The site on this target, a DUF3846 domain-containing protein from a Kiritimatiellia bacterium, poses a mixed chemical problem: a binder must cover nonpolar side chains on helices and loops while accommodating the aspartates beside them. All structures and outcomes here are computed, so every statement about binding is a prediction, not a measurement.

Target: MNNVLCLGGDAEARDSNERNAKMTRAKVLKIPARGEWSFDEVETDGEGCIQLEAMQSLVGGDIERWCLQGHGLDGLDLFLDEEGKLKEKSYNPKATILSMILLHDDCIVGDAFVCGSDAEGNSVGLTESQELALRRRLSDLGI

Starting binder, 82 residues: PSLALRALRRFLRFVDRHGINSNPEFMETIETLVERIVKNGDHYDDLIEILRDRIAVETNEERREFLRRQLAEVEAQKRRAQ

Here is the predicted structure of the unmutated complex.
């Protein structure tokens, strides 16, 4: 452990830095109203939880959560601006198409994102398995 | 069945029940799903039926013309695939 002063090459120091990076960064699927979706990393509280202010920044307002459980995307949540329609934000066709297979009866406007949810209800980053599931779903939908 | 075909059916059911005020929103969503269904290379008859049924009830002229163009392209793709 105490070889942290060495530059690179120490497997334990490198492993600790990789775990710290995973705890300080969270992977999310960003689905902007215009343009292409992307998987990006966002900042956390240092313990892997995405904070409300970061989520609000991603959607540009107060958040609304749509639970994706029970539709082949267990443990995932989609977030959007709670007041997006009142603010007359732009229609989000990709997020809307993604959500239509989830039996939602509403369109999505504004920027949206998808992240994980842990057993305590915290918003966390996507696992590699969840990323692959989302990529497969997006491909199957043609978006 | 095709995931894109199911999404198209649900989107049109949503439009029937709740409406969608914007023609670009309507057209972009349908174009995206139709293009994917056609690329899959099957379900042409289901897609044609869905488009014809929507044309028959659509009162907005711009949407109706858009749907007719989509239908014509799908019918042409079906003929080329056979």
């Amino acid at each position: 452990m105490n070889n942290v002063l060495c530059l690179g090459g120490d497997a334990e120091a490198r492993d600790s830095n990789e775990r710290n990076a995973k705890m300080t960064r969270a992977k999310v699927l960003k689905i902007p109203a215009r343009g292409e979706w992307s998987f990006d990393e966002v900042e956390t509280d240092g313990e892997g939880c995405i904070q409300l202010e970061a989520m609000q920044s991603l959607v540009g307002g107060d958040i609304e959560r749509w639970c994706l459980q029970g539709h082949g995307l267990d443990g995932l949540d989609l977030f959007l601006d709670e007041e997006g329609k009142l603010k007359e934000k732009s229609y989000n066709p990709k997020a809307t198409i993604l959500s239509m297979i989830l039996l939602h009866d509403d369109c999505i406007v504004g920027d949206a994102f998808v992240c994980g949810s842990d057993a305590e209800g915290n918003s966390v980053g996507l696992t590699e398995s969840q990323e692959l599931a989302l990529r497969r779903r997006l491909s199957d939908l043609g978006i | 069945p095709s995931l894109a075909l199911r999404a198209l059916r649900r989107f049109l059911r949503f439009v029937d029940r709740h409406g969608i005020n914007s023609n670009p929103e309507f057209m972009e969503t349908i174009e995206t799903l139709v293009e994917r269904i056609v690329k899959n290379g099957d379900h042409y008859d289901d897609l044609i039926e869905i488009l014809r049924d929507r044309i028959a009830v659509e009162t907005n002229e711009e949407r109706r013309e858009f749907l007719r163009r989509q239908l014509a392209e799908v019918e042409a793709q079906k003929r080329r695939a056979q």

Helix 1 of the binder lies against target M100, I101 and the D105–C107 loop, while helix 2 covers target Y91, P93, I97 and S139–G142. Every change is in the binder and is made on the template, the best design so far.

Predicted binding verdict, A7E with E25Q: much worsened. Binder A7 in helix 1 grazes target M100, I101 and L141, and E25 in helix 2 rests on target Y91. The variant has no reliable placement, possibly because a carboxylate at position 7 faces nonpolar surface.

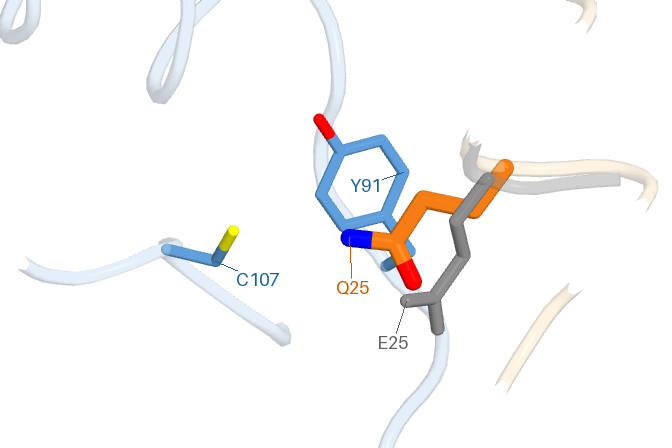
E25Q near target Y91 and C107, overlaid on the earlier pose, with the old side chain gray, the new one orange and target residues blue. Dashes in these pictures mark polar contacts in a single prediction; the text goes by what most predictions agree on, which may be fewer bonds.

Versus the template, the A4I, E25M, E28L variant is expected to be a far weaker binder. Binder A4 skims target D140 and L141, while E25 and E28 meet target Y91 and P93. All three become more hydrophobic, yet the model cannot settle on a complex.

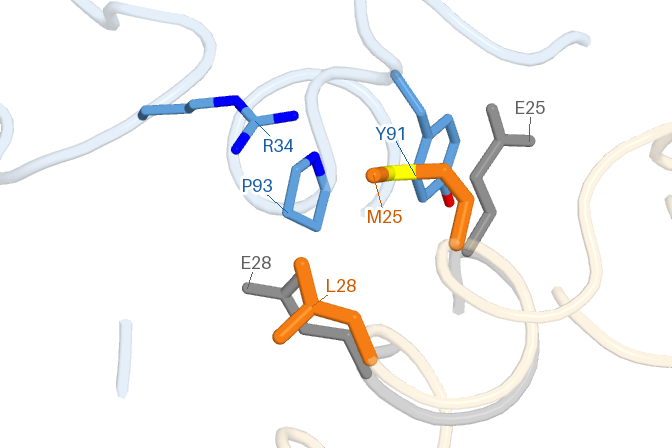
E25M and E28L with target R34, Y91 and P93.

Under I20M and R63V, predicted affinity goes up sharply, and this variant becomes the template. Binder loop residue 20 loses its contact with target Y91, and position 63 in helix 4 stays off the interface. Elsewhere, binder F26 reaches target Y91, F11 reaches target T96, and R10 trades contact with target L103 for a hydrogen bond to the L102 backbone. The benefit seems indirect and cannot be assigned to either change.

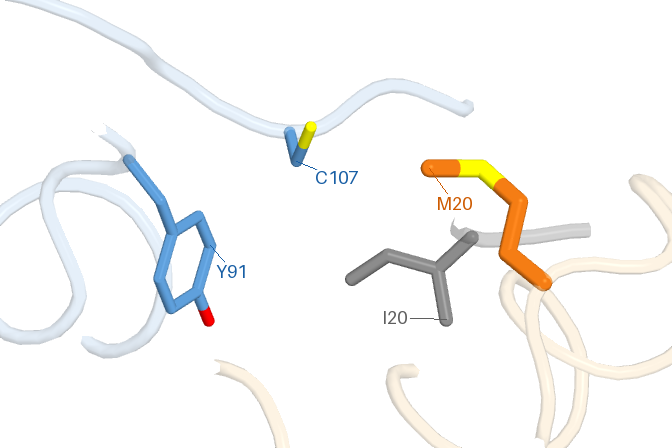
I20M with target Y91 and C107.

Modelled binding verdict, T32F with L33F: worsened. Both helix 2 residues originally touch target I97. The rings keep that contact and spread to target P93, with F32 also reaching K94 and F33 reaching Y91. However, the binder shifts and helix 1 loses contacts with target T96, L102 and R137, suggesting that the bulk displaces it.

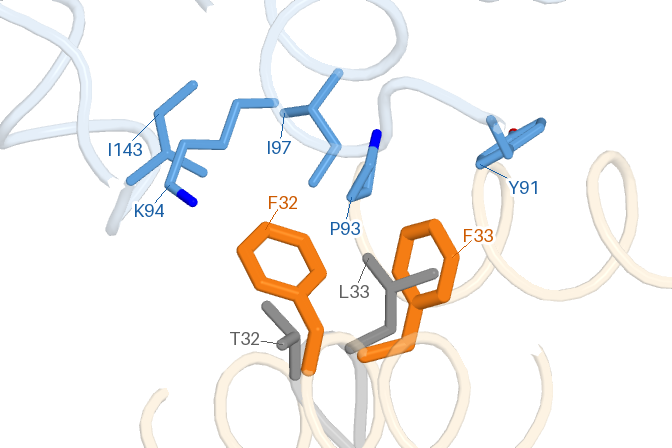
T32F and L33F with target Y91, P93, K94, I97 and I143, the old binder overlaid on the new pose.

Against the template, the F14H, F26W variant is predicted to bind far more weakly. Binder H14 keeps the phenylalanine's contacts with target D105–C107 and adds hydrogen bonds to D105 and the D106 backbone, while W26 stays on target Y91. These contacts do not explain the loss.

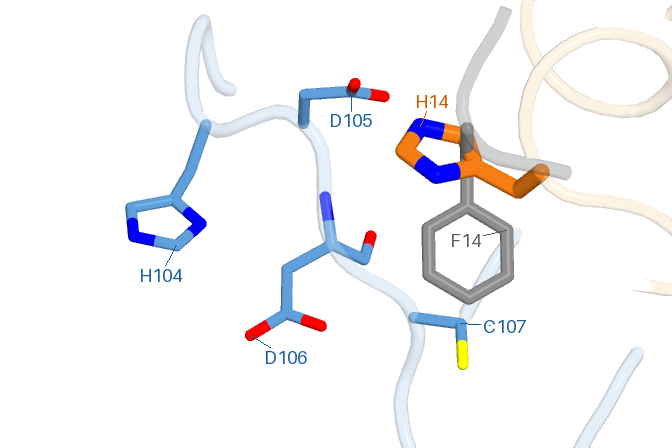
F14H with target H104, D105, D106 and C107, the old binder overlaid on the new pose.

With N21M and E25G, computed affinity goes up, and both changes are kept. Binder loop residue 21 makes no lasting target contact before or after, and G25 only brushes target Y91 and P93. Removing the glutamate may ease the approach to Y91, although the two effects are not separated.

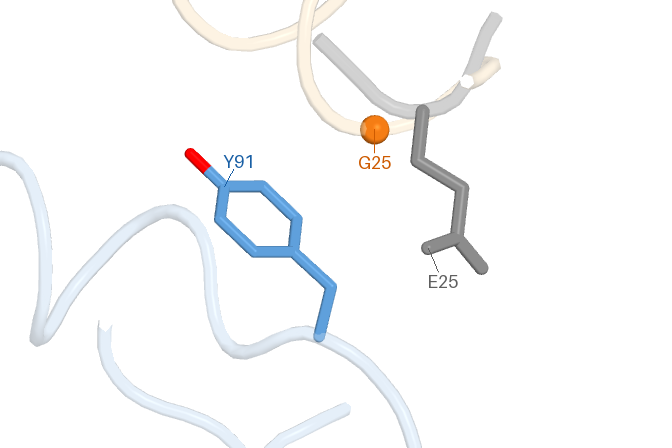
E25G with target Y91.

Predicted verdict, N40E with I48K: steady, so the template stands. Binder E40 in helix 2 comes just within reach of target D140, and position 48 in helix 3 remains clear of the target. A new hydrogen bond from binder R36 to the target's D140 backbone brings no net gain.

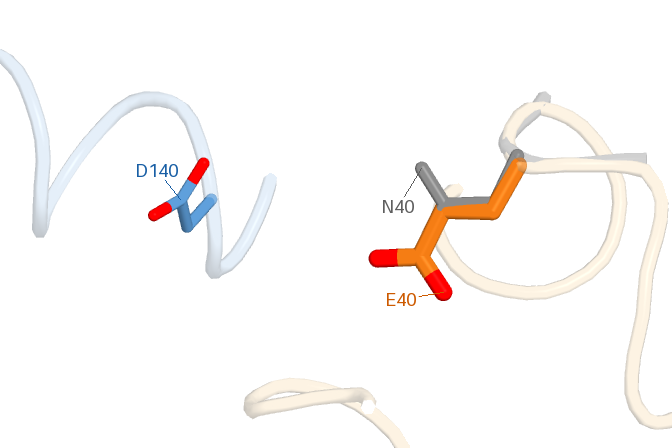
N40E with target D140.

Versus the template, the G25S, F26D variant is probably a much weaker binder, with no dependable pose in the model. Binder F26 lies on target Y91, beside G25. Replacing that ring with a short, charged side chain plausibly costs nonpolar contact.

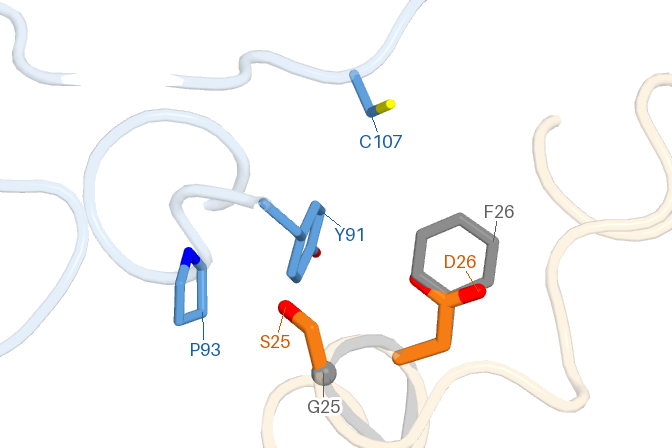
G25S and F26D with target Y91, P93 and C107, overlaid on the earlier pose.

Under R17A and L33Y, expected affinity falls steeply, and the binder's placement becomes uncertain. Alanine cannot make the salt bridge from binder R17 to target D105, and tyrosine puts a large ring where leucine meets target I97. Either could be responsible.

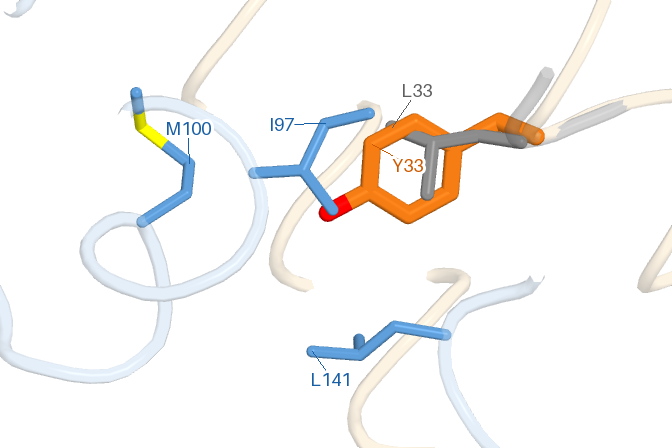
L33Y with target I97, M100 and L141, overlaid on the earlier pose.

Computed binding verdict, F14Q with R17H: worsened. Binder Q14 touches only D105 of the target's D105–C107 stretch, and H17 loses the salt bridge. Binder H18 gains a backbone hydrogen bond to target Y91, but T29 loses its bond there. Reduced hold on the acidic loop is a likely cause.

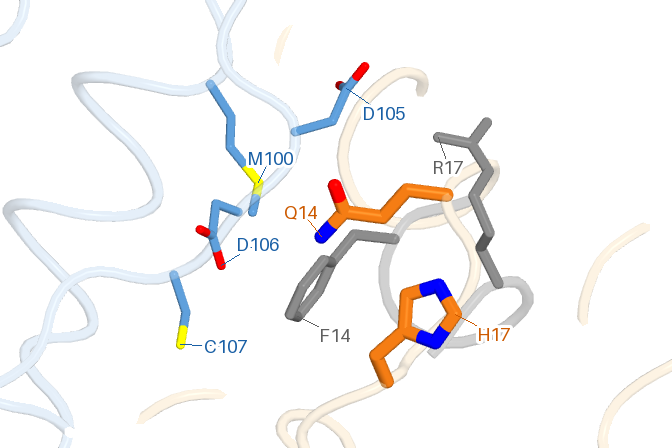
F14Q and R17H with target M100, D105, D106 and C107.

Relative to the template, the F26L, T29Y variant is modelled as a far weaker binder. Binder L26 leaves target Y91 and scarcely meets P93. Y29 gives up the threonine's hydrogen bond to target Y91, keeps I97, and reaches P93 and the L141 backbone. The binder shifts, as might be expected if position 29 has little room.

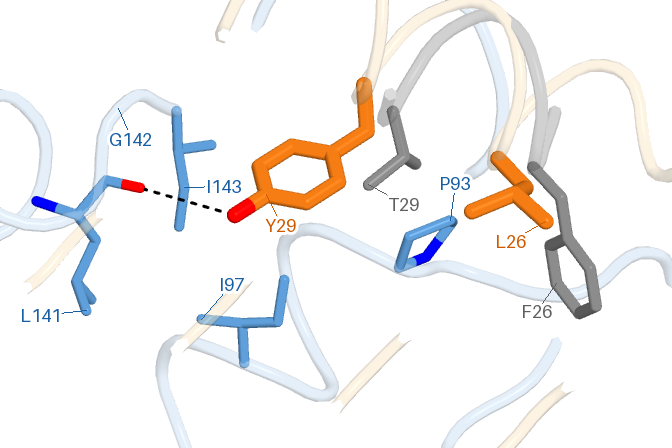
T29Y and F26L with target P93, I97, L141, G142 and I143, the old binder overlaid on the new pose.

With A4V and E28I, predicted affinity drops sharply. Binder V4 skims target D140 and L141 as alanine does, while I28 loses the glutamate's contact with target P93. Binder R10 gains a salt bridge to target D105 but leaves I101, and L3 leaves target R137. The hydrophobic replacements add no packing of their own.

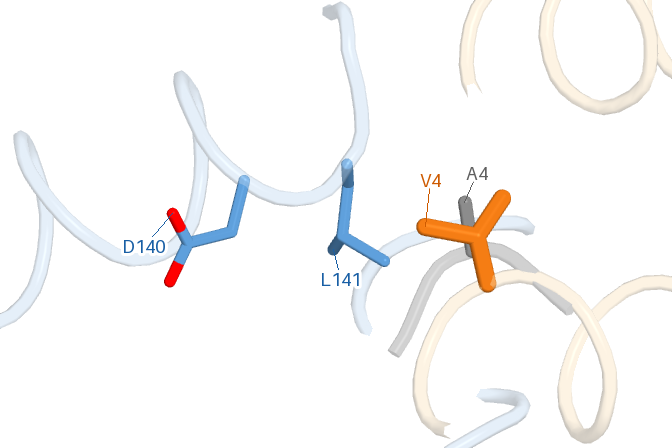
A4V with target D140 and L141.

Predicted verdict, R10P with G25A and F26H: much worsened, with no credible pose. Binder R10 lies along target M100, I101 and L103 and hydrogen-bonds to the I101 backbone. Proline cannot do this and probably distorts helix 1, while the other changes alter the surface facing target Y91.

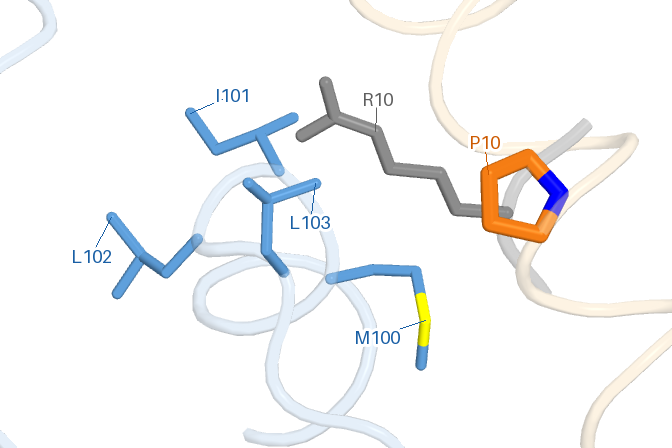
R10P with target M100, I101, L102 and L103, overlaid on the earlier pose.

Versus the template, the R10M, F11W variant is expected to bind far less well. Methionine lacks the arginine's hydrogen-bonding group, and tryptophan may be too large where binder F11 meets target T96 and M100. No well-defined complex emerges to test either explanation.

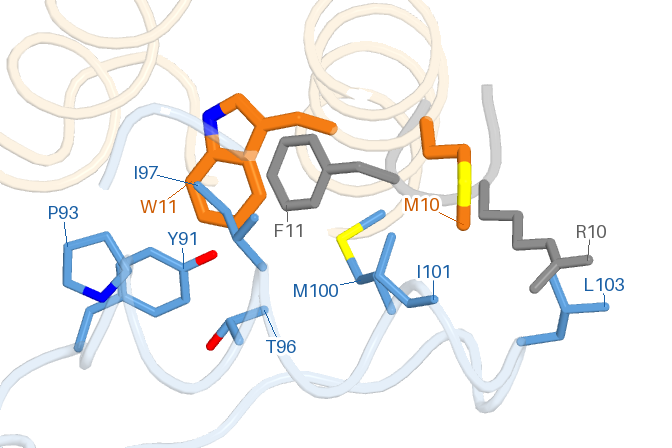
F11W and R10M with target Y91, P93, T96, I97, M100, I101 and L103.

Under R6E, P24E and T32I, modelled affinity goes up, and all three carry forward. Binder R6 only grazes target H71, whereas E6 rests on target I101. Position 24 stays off the interface, and I32 keeps the contact with target I97, now with a fully nonpolar side chain that should suit it. Binder M20 and M21 take over target Y91 from F26, M21 also reaches target V109, and F11 leaves target T96. No single change can be credited.

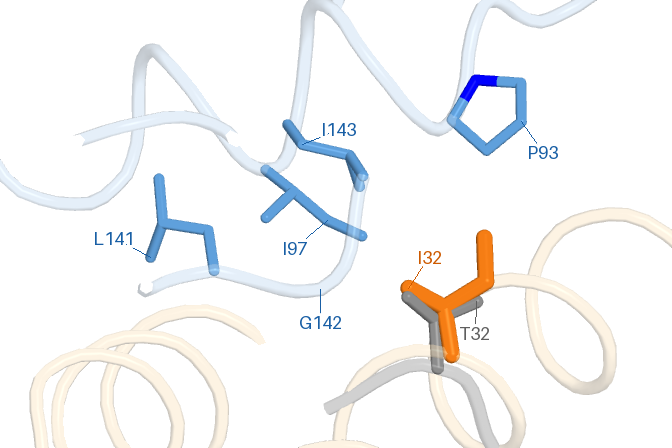
T32I with target P93, I97, L141, G142 and I143.

Computed verdict, M20F with R36M: much worsened. Binder F20 moves from target Y91 to C107. Binder R36 forms a salt bridge with target D140 and hydrogen bonds to the S139 and D140 backbone, whereas M36 keeps only a contact with L141. Losing this polar anchor may be why helix 1 also loses contacts.

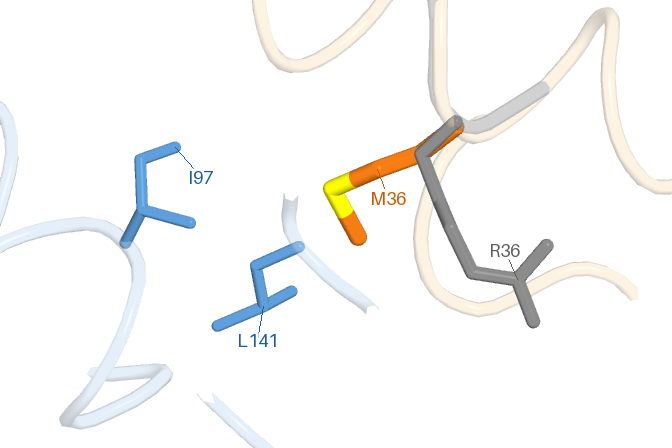
R36M with target I97 and L141, the old binder overlaid on the new pose.

Compared with the template, the T29M, R36T variant is predicted to be a far weaker binder. Binder M29 spreads over target Y91, P93, T96 and I97 but loses the hydrogen bond to Y91. T36 reaches only target G142, bonding to its backbone. The broader packing apparently does not replace the lost polar interactions.

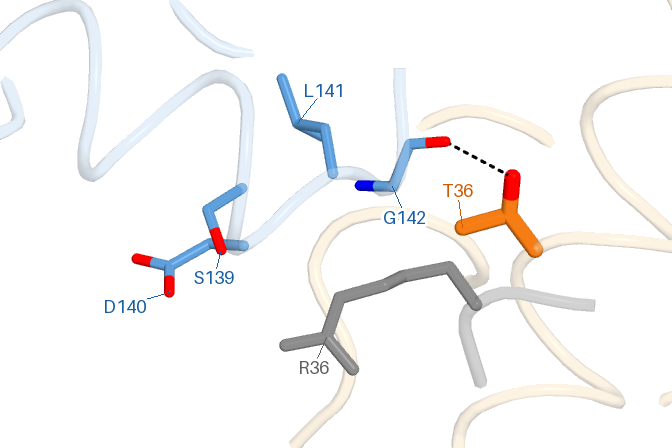
R36T with target S139, D140, L141 and G142.

With M21P and A76E, expected affinity goes down sharply. Binder P21 keeps target Y91 and adds a backbone hydrogen bond to it but loses V109, while position 76 in helix 4 remains off the interface. The binder shifts, and L3 and E6 lose contacts. Proline may restrict the loop unfavorably.

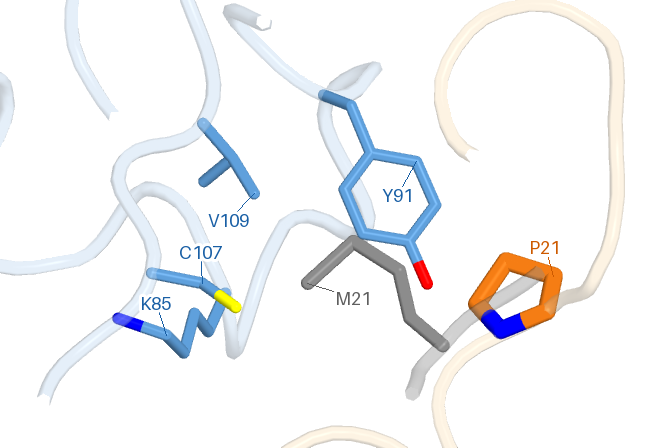
M21P with target K85, Y91, C107 and V109.

Modelled verdict, A4D with E28Q: much worsened, with no trustworthy placement. Binder D4 would put a negative charge beside target D140, and Q28 alters the residue on target P93. Positions 4 and 28 change together in every variant that tests them, so their roles remain entangled.

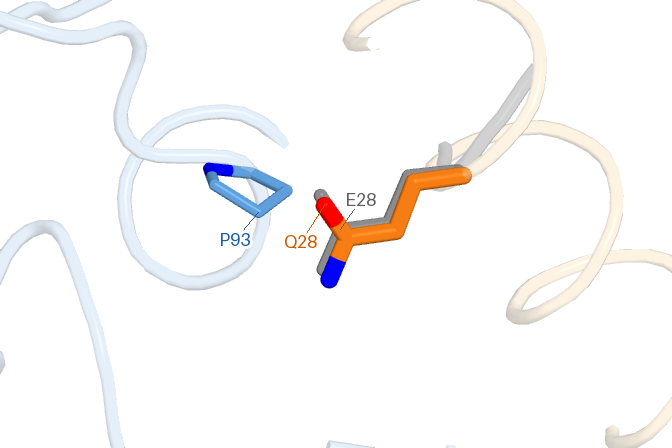
E28Q with target P93, overlaid on the earlier pose.

The best design carries R6E, I20M, N21M, P24E, E25G, T32I and R63V. It is predicted to bind far better than the start, with a confidently modelled interface.

Final binder: PSLALEALRRFLRFVDRHGMMSNEGFMETIEILVERIVKNGDHYDDLIEILRDRIAVETNEEVREFLRRQLAEVEAQKRRAQ

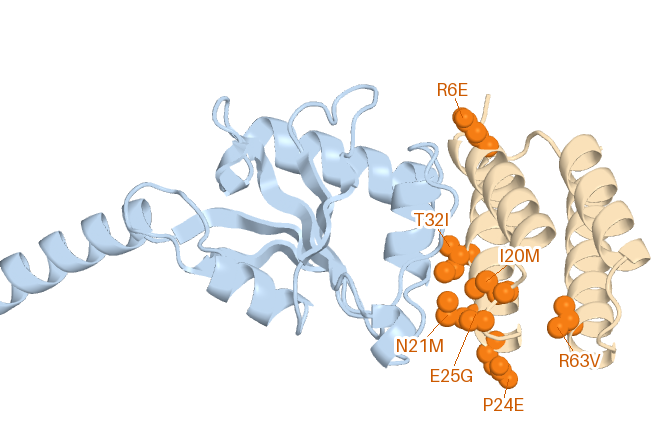
The final complex, with the target pale blue, the binder pale orange and side chains that differ from the start as orange spheres.

The predictions favor a nonpolar center flanked by arginine anchors. On the binder, L3, R10 and F11 cover the target's M100, I101 and L141 surface, aliphatic I32 and L33 meet target I97, and F14 lies on the target's D105–C107 loop. Binder R17 pairs with target D105, and R36 with target D140 and the nearby backbone. Around target Y91, the favored arrangement is flexible methionines at binder positions 20 and 21, glycine at 25 and a small hydrogen-bonding threonine at 29.

The predictions also favor keeping binder A4, A7, F26 and E28. They disfavor variants with larger rings at 11, aromatics at 29, 32 or 33, proline at 10 or 21, or loss of either anchoring arginine. Because the changes come in groups, these preferences are inferences, and extra contacts alone do not reliably raise predicted affinity.